The target is a MarR DNA-binding transcription regulator from Actinomycetes.

Target sequence: MADMDLARDLEQALGQFLLRRNRAALYDAALDDAPDGVDRRTYSVLSGLARLGPQTSAQLAEEVGIDRSGASRYADRLEKVGLLERSPDPRDRRATLLSLTPAGKETAAQVHENLARHLDSLIADLPEDRAQALIDGLRMLTDAPDR

Starting binder: SFFFSFNFLFMLFNLLNHLQVLIEDAEEEIAEGEGEDEEEIEEELEEELERQKEEFVARYMRRAGINDPEAARRLRRRLRRLLFQ

Predicted starting complex, target first:
Amino acid sequence: MADMDLARDLEQALGQFLLRRNRAALYDAALDDAPDGVDRRTYSVLSGLARLGPQTSAQLAEEVGIDRSGASRYADRLEKVGLLERSPDPRDRRATLLSLTPAGKETAAQVHENLARHLDSLIADLPEDRAQALIDGLRMLTDAPDR
Amino acid sequence: SFFFSFNFLFMLFNLLNHLQVLIEDAEEEIAEGEGEDEEEIEEELEEELERQKEEFVARYMRRAGINDPEAARRLRRRLRRLLFQ
Repeated sequence: MADMDLARDLEQALGQFLLRRNRAALYDAALDDAPDGVDRRTYSVLSGLARLGPQTSAQLAEEVGIDRSGASRYADRLEKVGLLERSPDPRDRRATLLSLTPAGKETAAQVHENLARHLDSLIADLPEDRAQALIDGLRMLTDAPDR
Repeated sequence: SFFFSFNFLFMLFNLLNHLQVLIEDAEEEIAEGEGEDEEEIEEELEEELERQKEEFVARYMRRAGINDPEAARRLRRRLRRLLFQ
């Protein structure tokens, strides 16, 4: 942008979106009626595996943006309730693959659907073309090459 | 370069909530110990929060291909603000 005004406005809007109270509202909506073990603590691991498929703890931590020991601890909680399973990599004994169980995949799908319903309610009053422009803009922000 | 262009929102969202969990776990530990180890637990918490913020900043700079120290400082300030507001 030649004059930077829109970029500053966008930065401010994204900052507001990320405030603790706004994050809490999204979690409350997404995790309504979620089973034990699925909460704001374990969400990143559950959602990350649903979006990415099987990962080592190191790969998952890198992709979801938290430290490896945190990712492993949250994975432990999900495994305890039957939503995640660990398996060794037969060709690399230092690696453990994390995968969602069928119950874990169903749970993640429900969490994501609840979030989608909440987001639908938030944008219900936007004309369709503005809602689509918002979606397109977010895709540009998340799909652009790392440079 | 626009610093939100590569799944940064997802990673930042997850980090902020993970750090908030660490804060809450430390507060619970202090309460369970009736405050006896409060200063030690708070010091350990502060060190861990700083370590994870620095690791996240380093990860972001590496993946974005950014070597600008001012960008790193801006991100650190942003993380602190978002965590406590």

None of these binders has been made or tested, so all structures and binding effects are computed predictions.

## Mutant 1

Are the binder changes N17S, V21F and R78E bad news for predicted binding? No, they are good news, and all are carried forward in the best design so far.

On the binder's first helix, Ser17 keeps asparagine's hydrogen bonds to target Arg23 and Tyr27. Phe21 rests against target Arg40 as well as Arg41, and an aromatic ring suits their flat charged groups. The gain may come despite Glu78, on the third helix, which replaces a salt bridge to target Glu11 with a meeting of like charges.

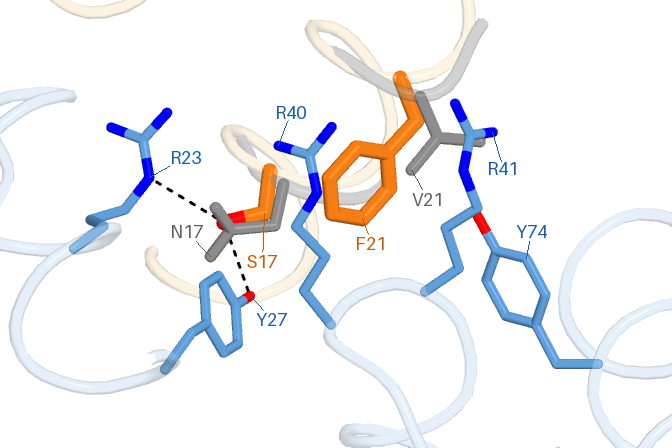
N17S and V21F beside target Arg23, Tyr27, Arg40 and Arg41, with old side chains gray, new ones orange and target residues blue. In every panel, a dashed line is a polar contact in that particular model; the text follows the consensus of the predictions, so the two can differ.

## Mutant 2

Would you call L9Q, E24K and L82N beneficial, detrimental or neutral? Strongly detrimental in the prediction, which yields no reliable binding arrangement.

Binder Leu9 lay against target Phe17 and Leu18, and Leu82 against Gly15, so polar replacements plausibly weaken nonpolar contacts. Lys24 brings positive charge where glutamate paired with target Arg40 and Arg41.

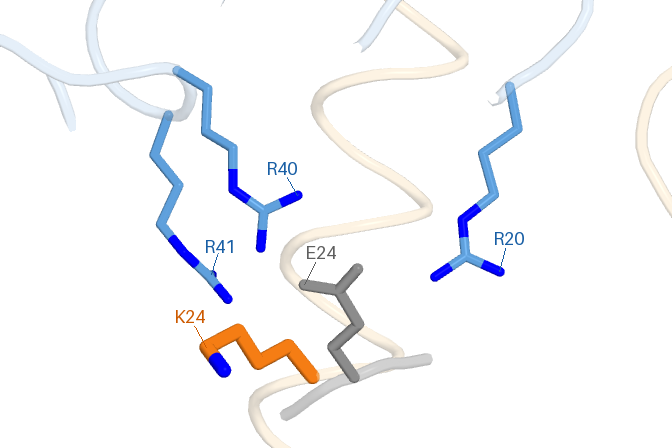
E24K near target Arg40 and Arg41, with the mutant overlaid on the earlier pose.

## Mutant 3

True or false: F4E, F6N and M11H strengthen predicted binding? False; it gets much weaker.

Binder Phe4, in the opening loop, and Phe6 only grazed target Thr142, and their polar replacements make little contact. His11 keeps methionine's contacts with target Val64 and Gly65 and hydrogen-bonds to the Glu63 backbone. Elsewhere, binder Leu9 leaves target Phe17 and Phe56 leaves Gly65, losses that may outweigh the new bond.

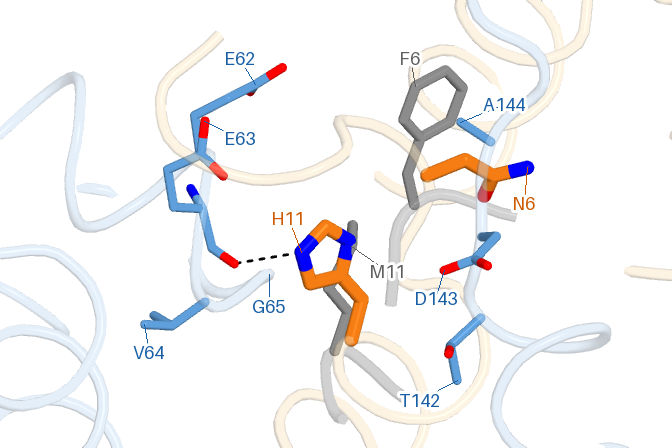
M11H and F6N near target Glu63, Val64, Gly65 and Thr142.

## Mutant 4

Do M11Q, S17N and F21N spell trouble for modelled binding? Yes, it weakens.

Binder Gln11 adds a hydrogen bond to the target's Glu63 backbone, and Asn17 restores the starting residue. Asn21 hydrogen-bonds to target Arg40 and Tyr74 but gives up the ring's packing on Arg40, while binder Glu24 loses its salt bridge to Arg41. Extra hydrogen bonds may not repay the cost of removing polar groups from water.

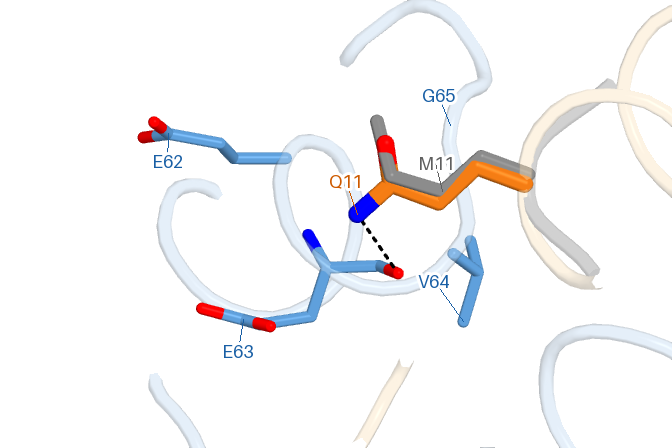
M11Q beside target Glu62, Glu63, Val64 and Gly65.

## Mutant 5

Which word fits F10T, N14Q and E24K: beneficial, detrimental or neutral? Detrimental, severely so, with no dependable complex predicted.

Binder Phe10 covered target Ser47, Gly48 and Val64, a span threonine is probably too small for. Glutamine may overshoot the hydrogen bond that binder Asn14 made to the Val64 backbone. Lys24 again reverses a paired charge.

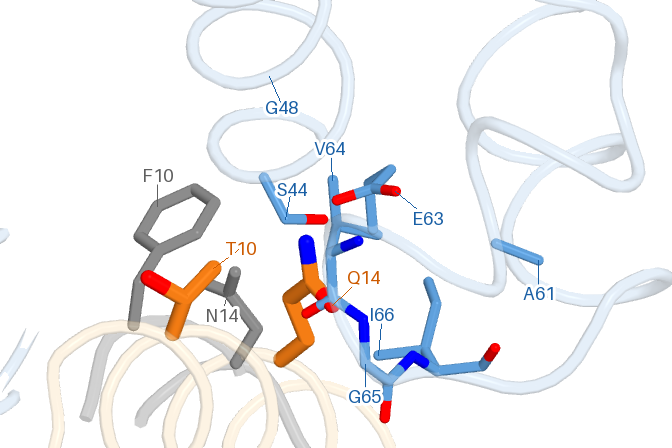
F10T and N14Q near target Ser44, Gly48 and Val64, superimposed on the earlier pose.

## Mutant 6

Is it true that F4L, E24K and E55D improve predicted binding? No, it falls sharply.

Binder Leu4 gains nonpolar contacts with target Leu14 and Leu141, and Asp55 loses only a faint touch on Asp67. Lys24 forfeits the salt bridges to target Arg40 and Arg41 and merely brushes the latter, making the charge reversal the likeliest cause.

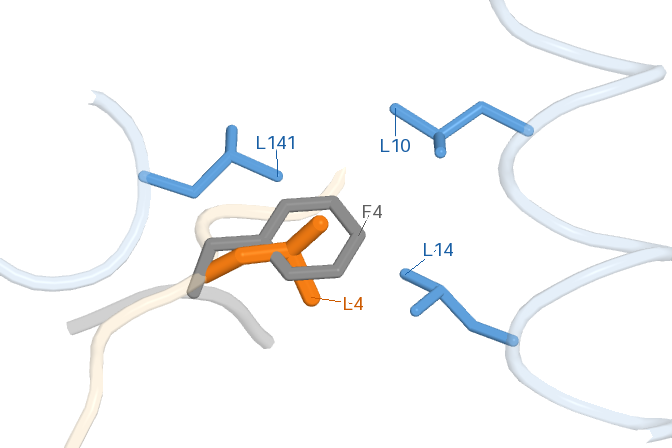
F4L beside target Leu10, Leu14 and Leu141.

## Mutant 7

Should we expect L9I, L12K and E24F to harm binding? Yes, the predicted harm is large.

Binder Ile9 keeps target Phe17 and Leu18 and adds Leu14. Lys12 still touches Leu18, but brings charge to a greasy patch. Phe24 cannot form glutamate's salt bridges, which suggests that simply avoiding positive charge there is not enough.

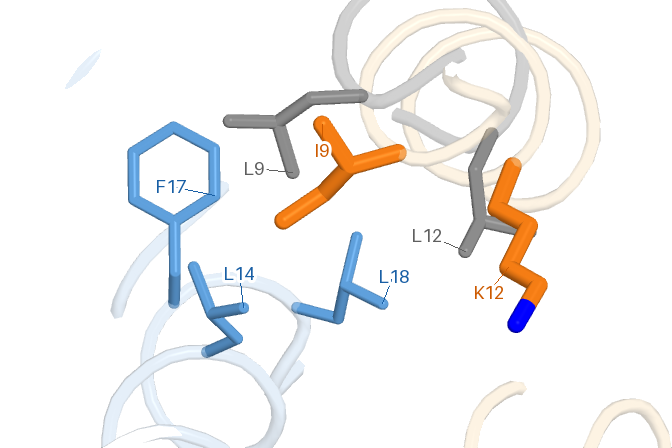
L9I and L12K beside target Leu14, Phe17 and Leu18.

## Mutant 8

Are N7D, L16Q and R59Q beneficial, detrimental or neutral? Highly detrimental: the prediction cannot place the binder with confidence.

Binder Asn7 only skimmed target Thr142. Leu16 leaned on target Arg23, and Arg59, on the second helix, lay against Glu62. Less nonpolar surface, or a more negative binder facing that glutamate, could be responsible.

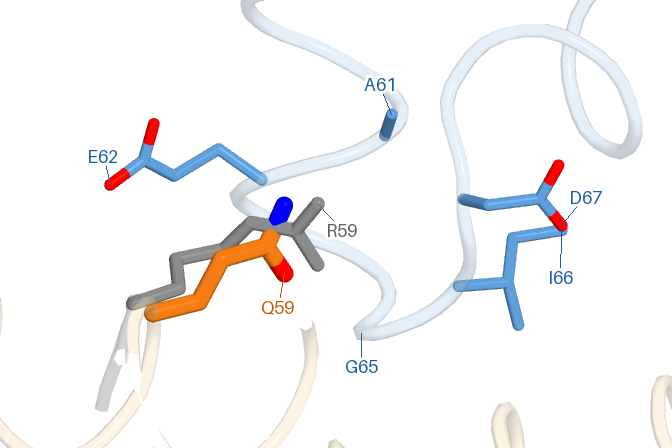
R59Q near target Glu62 and Gly65, with the mutant placed on the earlier pose.

## Mutant 9

True or false: E55Y, F56Y and R62S tighten modelled binding? False; it is far weaker.

All lie on the binder's second helix. Tyr55 makes only glancing contact, as glutamate did. Tyr56 loses phenylalanine's seat on target Gly65, perhaps because the hydroxyl does not fit, and Ser62 gives up a salt bridge to target Glu62.

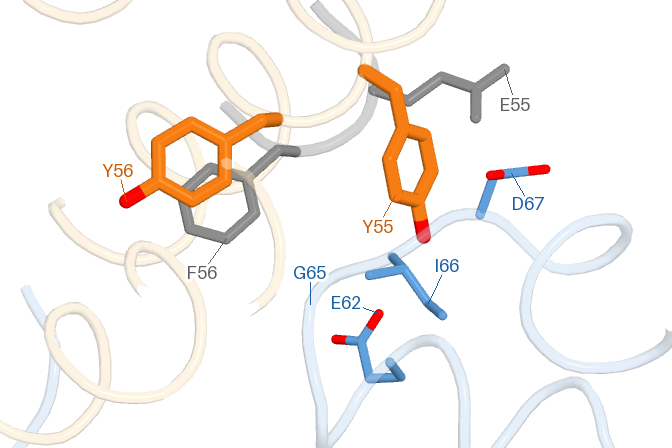
F56Y and E55Y near target Glu62, Gly65, Ile66 and Asp67.

## Mutant 10

Are F2P, F6L and M11Q bad news for predicted binding? No, it improves, and this mutant becomes the best design so far.

Binder position 2 stays clear of the target. Leu6 settles against target Leu138, Leu141 and Thr142, a largely nonpolar helical patch that phenylalanine only grazed. Gln11 keeps Val64 and Gly65 and adds hydrogen bonds to the target backbone at Glu62 and Glu63. Either could help, though M11Q also appeared in the weaker mutant 4.

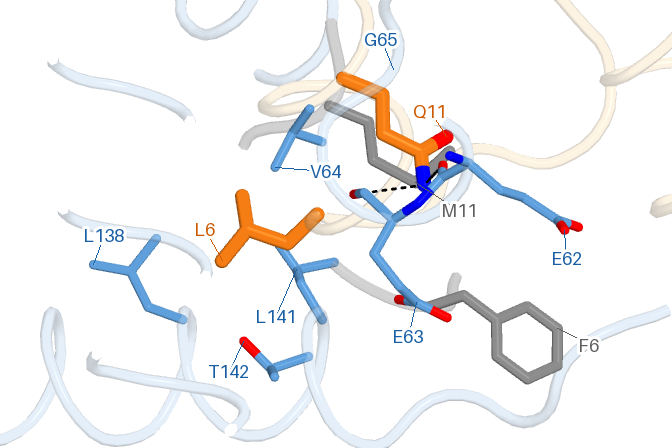
M11Q beside target Glu62 to Gly65, and F6L beside Leu138, Leu141 and Thr142.

## Mutant 11

How would you class F4L, N7R and E27A: beneficial, detrimental or neutral? Detrimental, according to the prediction.

Binder Phe4 now rests on target Leu14, whereas Leu4 shifts to the charged Asp146 and Arg147, seemingly poorer partners. Arg7 gains only faint contacts, and position 27 has none that last. Binder Leu82 also leaves target Leu18.

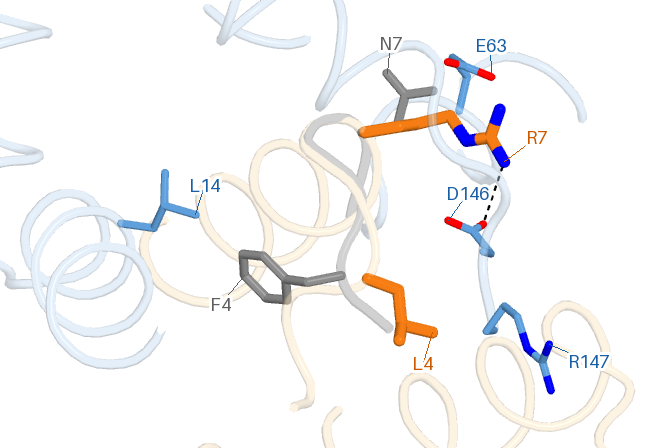
F4L and N7R near target Leu14, Glu63, Asp146 and Arg147.

## Mutant 12

True or false: F10Y, E29A and L49I strengthen predicted binding? False; it is essentially unchanged, and the changes are not kept.

Binder Tyr10 trades phenylalanine's contact with target Phe17 for light touches around Ser44, Gly48 and Val64, apparently at little cost. Positions 29 and 49 stay away from the target.

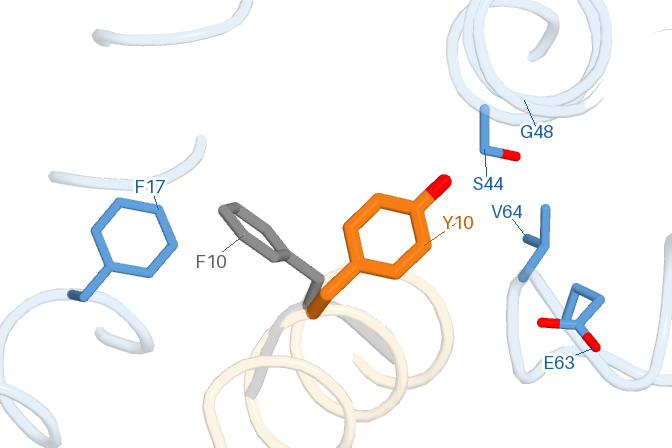
F10Y among target Phe17, Ser44, Gly48 and Val64.

## Mutant 13

Do F10Y, L22N and K53I hurt modelled binding? No, they neither hurt nor help, so the best design so far stands.

This time binder Tyr10 leaves target Phe17 to hydrogen-bond with Ser47 and the Gly48 backbone and lie against Arg51 and Val64. Binder Leu6 loses target Leu138, possibly offsetting those gains. Position 22 still just grazes target Arg73, and 53 has no lasting contact.

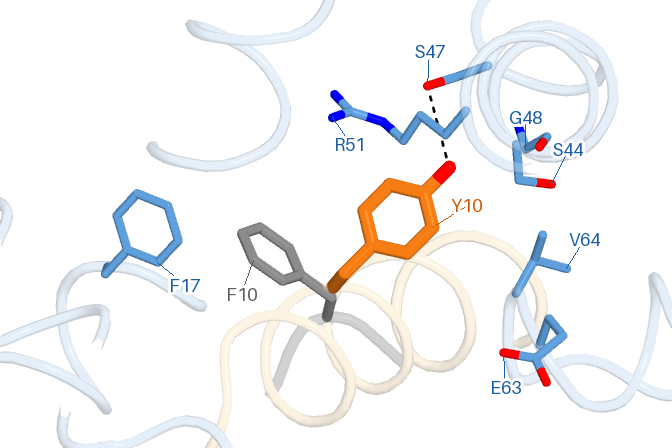
F10Y near target Phe17, Ser47, Gly48, Arg51 and Val64.

## Mutant 14

Pick a description for F13I, E24D and Q52F: beneficial, detrimental or neutral? Very detrimental, with no trustworthy arrangement predicted.

Binder Phe13 nestled among target Phe17, Arg23, Leu26 and Tyr27, a space isoleucine may underfill. Asp24 keeps its charge but has less reach toward the target's arginines, and Phe52 cannot replace glutamine's hydrogen bond to target Asp67. Any of these could matter.

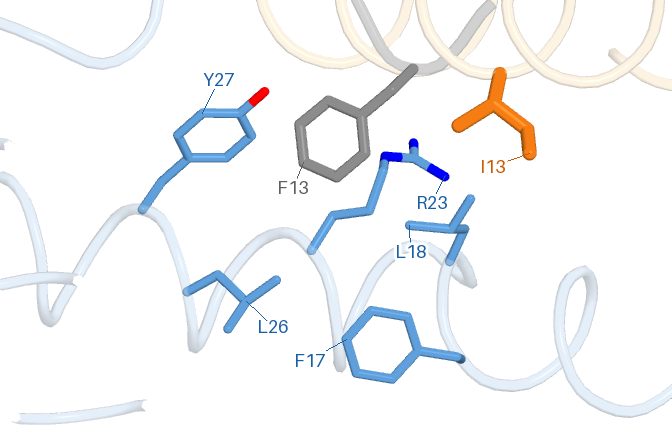
F13I among target Phe17, Arg23, Leu26 and Tyr27.

## Mutant 15

Is it true that S17Y, Q20W and R59K improve predicted binding? No, it is far worse, and the binder's placement becomes uncertain.

Binder Ser17 hydrogen-bonded to target Arg23 and Tyr27, and Gln20 lay against Arg20. Large rings at both positions may crowd this surface. Lys59 is a milder change that keeps the positive charge by target Glu62.

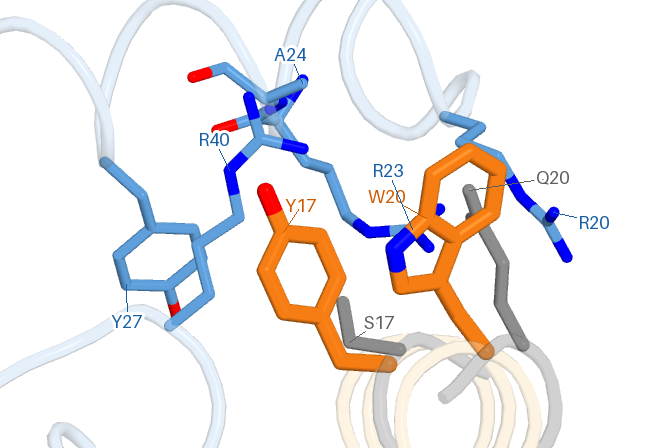
S17Y and Q20W near target Arg20, Arg23 and Tyr27.

## Mutant 16

Are F4M, D25E and R63S bad news for modelled binding? Yes, very bad news.

Binder Met4 abandons target Leu14. The longer Glu25 pairs with target Arg77 instead of Arg41, and binder Glu24 loses Arg41 too. Ser63 drops the salt bridge to target Glu62. Several separate anchors thus seem to loosen together.

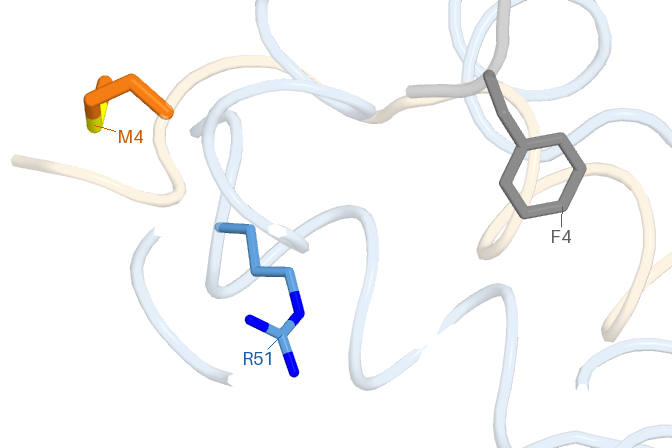
F4M near target Arg51, with the old binder overlaid on the new pose.

## Mutant 17

Would you rate F3L, F21N and E54A beneficial, detrimental or neutral? Detrimental to predicted binding.

Binder positions 3 and 54 have no lasting target contact, which points to Asn21. It keeps target Arg41 and hydrogen-bonds to Tyr74, but loses Arg40. Together with mutant 4, this suggests that the ring is worth more than an amide's hydrogen bonds.

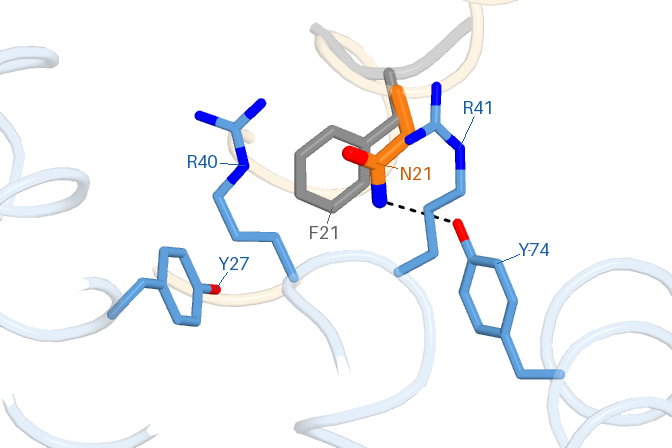
F21N near target Arg40, Arg41 and Tyr74.

## Mutant 18

True or false: S5D, F10Y and S17L strengthen predicted binding? False; it drops steeply, leaving no convincing complex.

F10Y was tolerated earlier, so suspicion falls on its companions. Binder Leu17 cannot make serine's hydrogen bonds to target Arg23 and Tyr27, and Asp5 adds charge where serine brushed target Leu141.

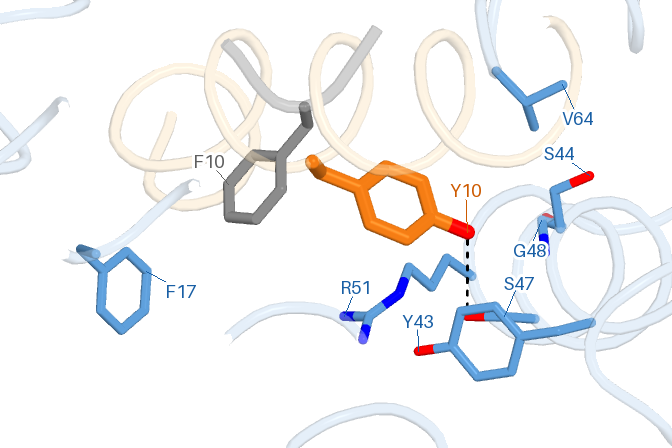
F10Y near target Phe17, Ser47, Gly48 and Val64.

## Mutant 19

Do F10M, L15V and R51E set back predicted binding? Yes, it weakens.

Binder Met10 loses the aromatic contact with target Phe17 and only skims Val64. Val15, like leucine, lightly touches target Gly65 and Ile66, while Glu51 removes a positive charge near target Asp67. The missing ring is a plausible cause, but is not isolated.

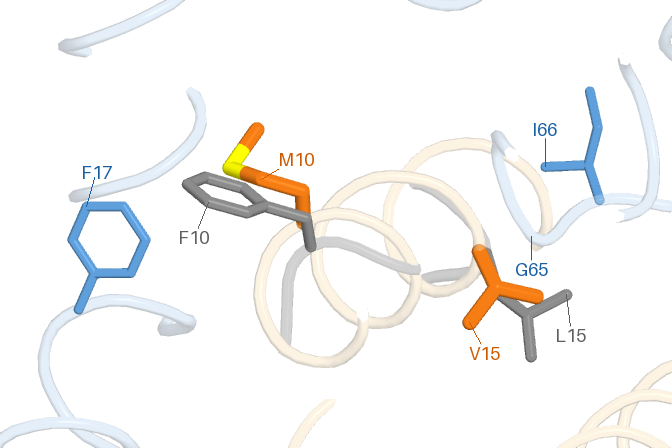
L15V and F10M near target Phe17, Gly65 and Ile66.

## What the predictions favor

The best design overall is mutant 10, carrying F2P, F6L, M11Q, N17S, V21F and R78E. It is predicted to bind far better than the start, with a confidently modelled interface.

Final binder: SPFFSLNFLFQLFNLLSHLQFLIEDAEEEIAEGEGEDEEEIEEELEEELERQKEEFVARYMRRAGINDPEAARRLRRELRRLLFQ

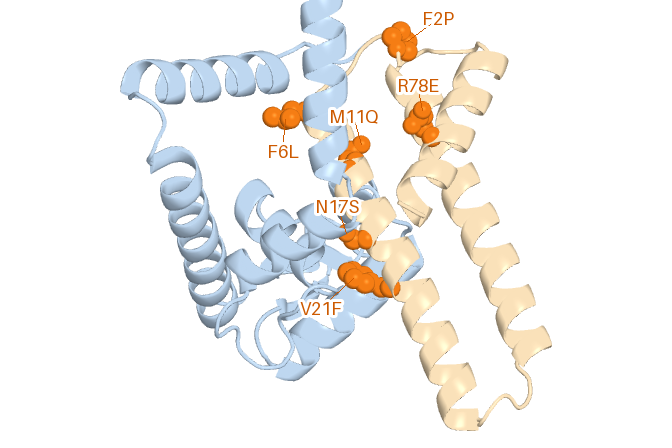
The final complex, with the target pale blue, the binder pale orange and side chains that differ from the start as orange spheres.

Because the changes came in groups, preferences at single positions are inferences. The binder's first helix carries most of the interface. The predictions favor nonpolar side chains at its start: Phe4, Leu9, Leu12 and Phe13 around target Leu14, Phe17 and Leu18, and Leu6 against Leu138 and Leu141. Position 10 appears to want a ring, either phenylalanine or tyrosine.

Among the polar contacts, binder Gln11 and Asn14 hold the target backbone from Glu62 to Val64, His18 bonds to Asp67 and Tyr74, and a small polar residue at 17 meets Arg23 and Tyr27. Target Arg40 and Arg41 are best served by binder Phe21, Glu24 and Asp25. From the second helix, Gln52 hydrogen-bonds to target Asp67, Phe56 covers Gly65, and arginines complement Glu62.

The predictions argue against polar or charged residues on the nonpolar patch, bulky residues at 17, asparagine at 21 and stripping positive charge from beside target Glu62. Above all, they favor keeping binder Glu24, since every mutant that replaces it fares far worse.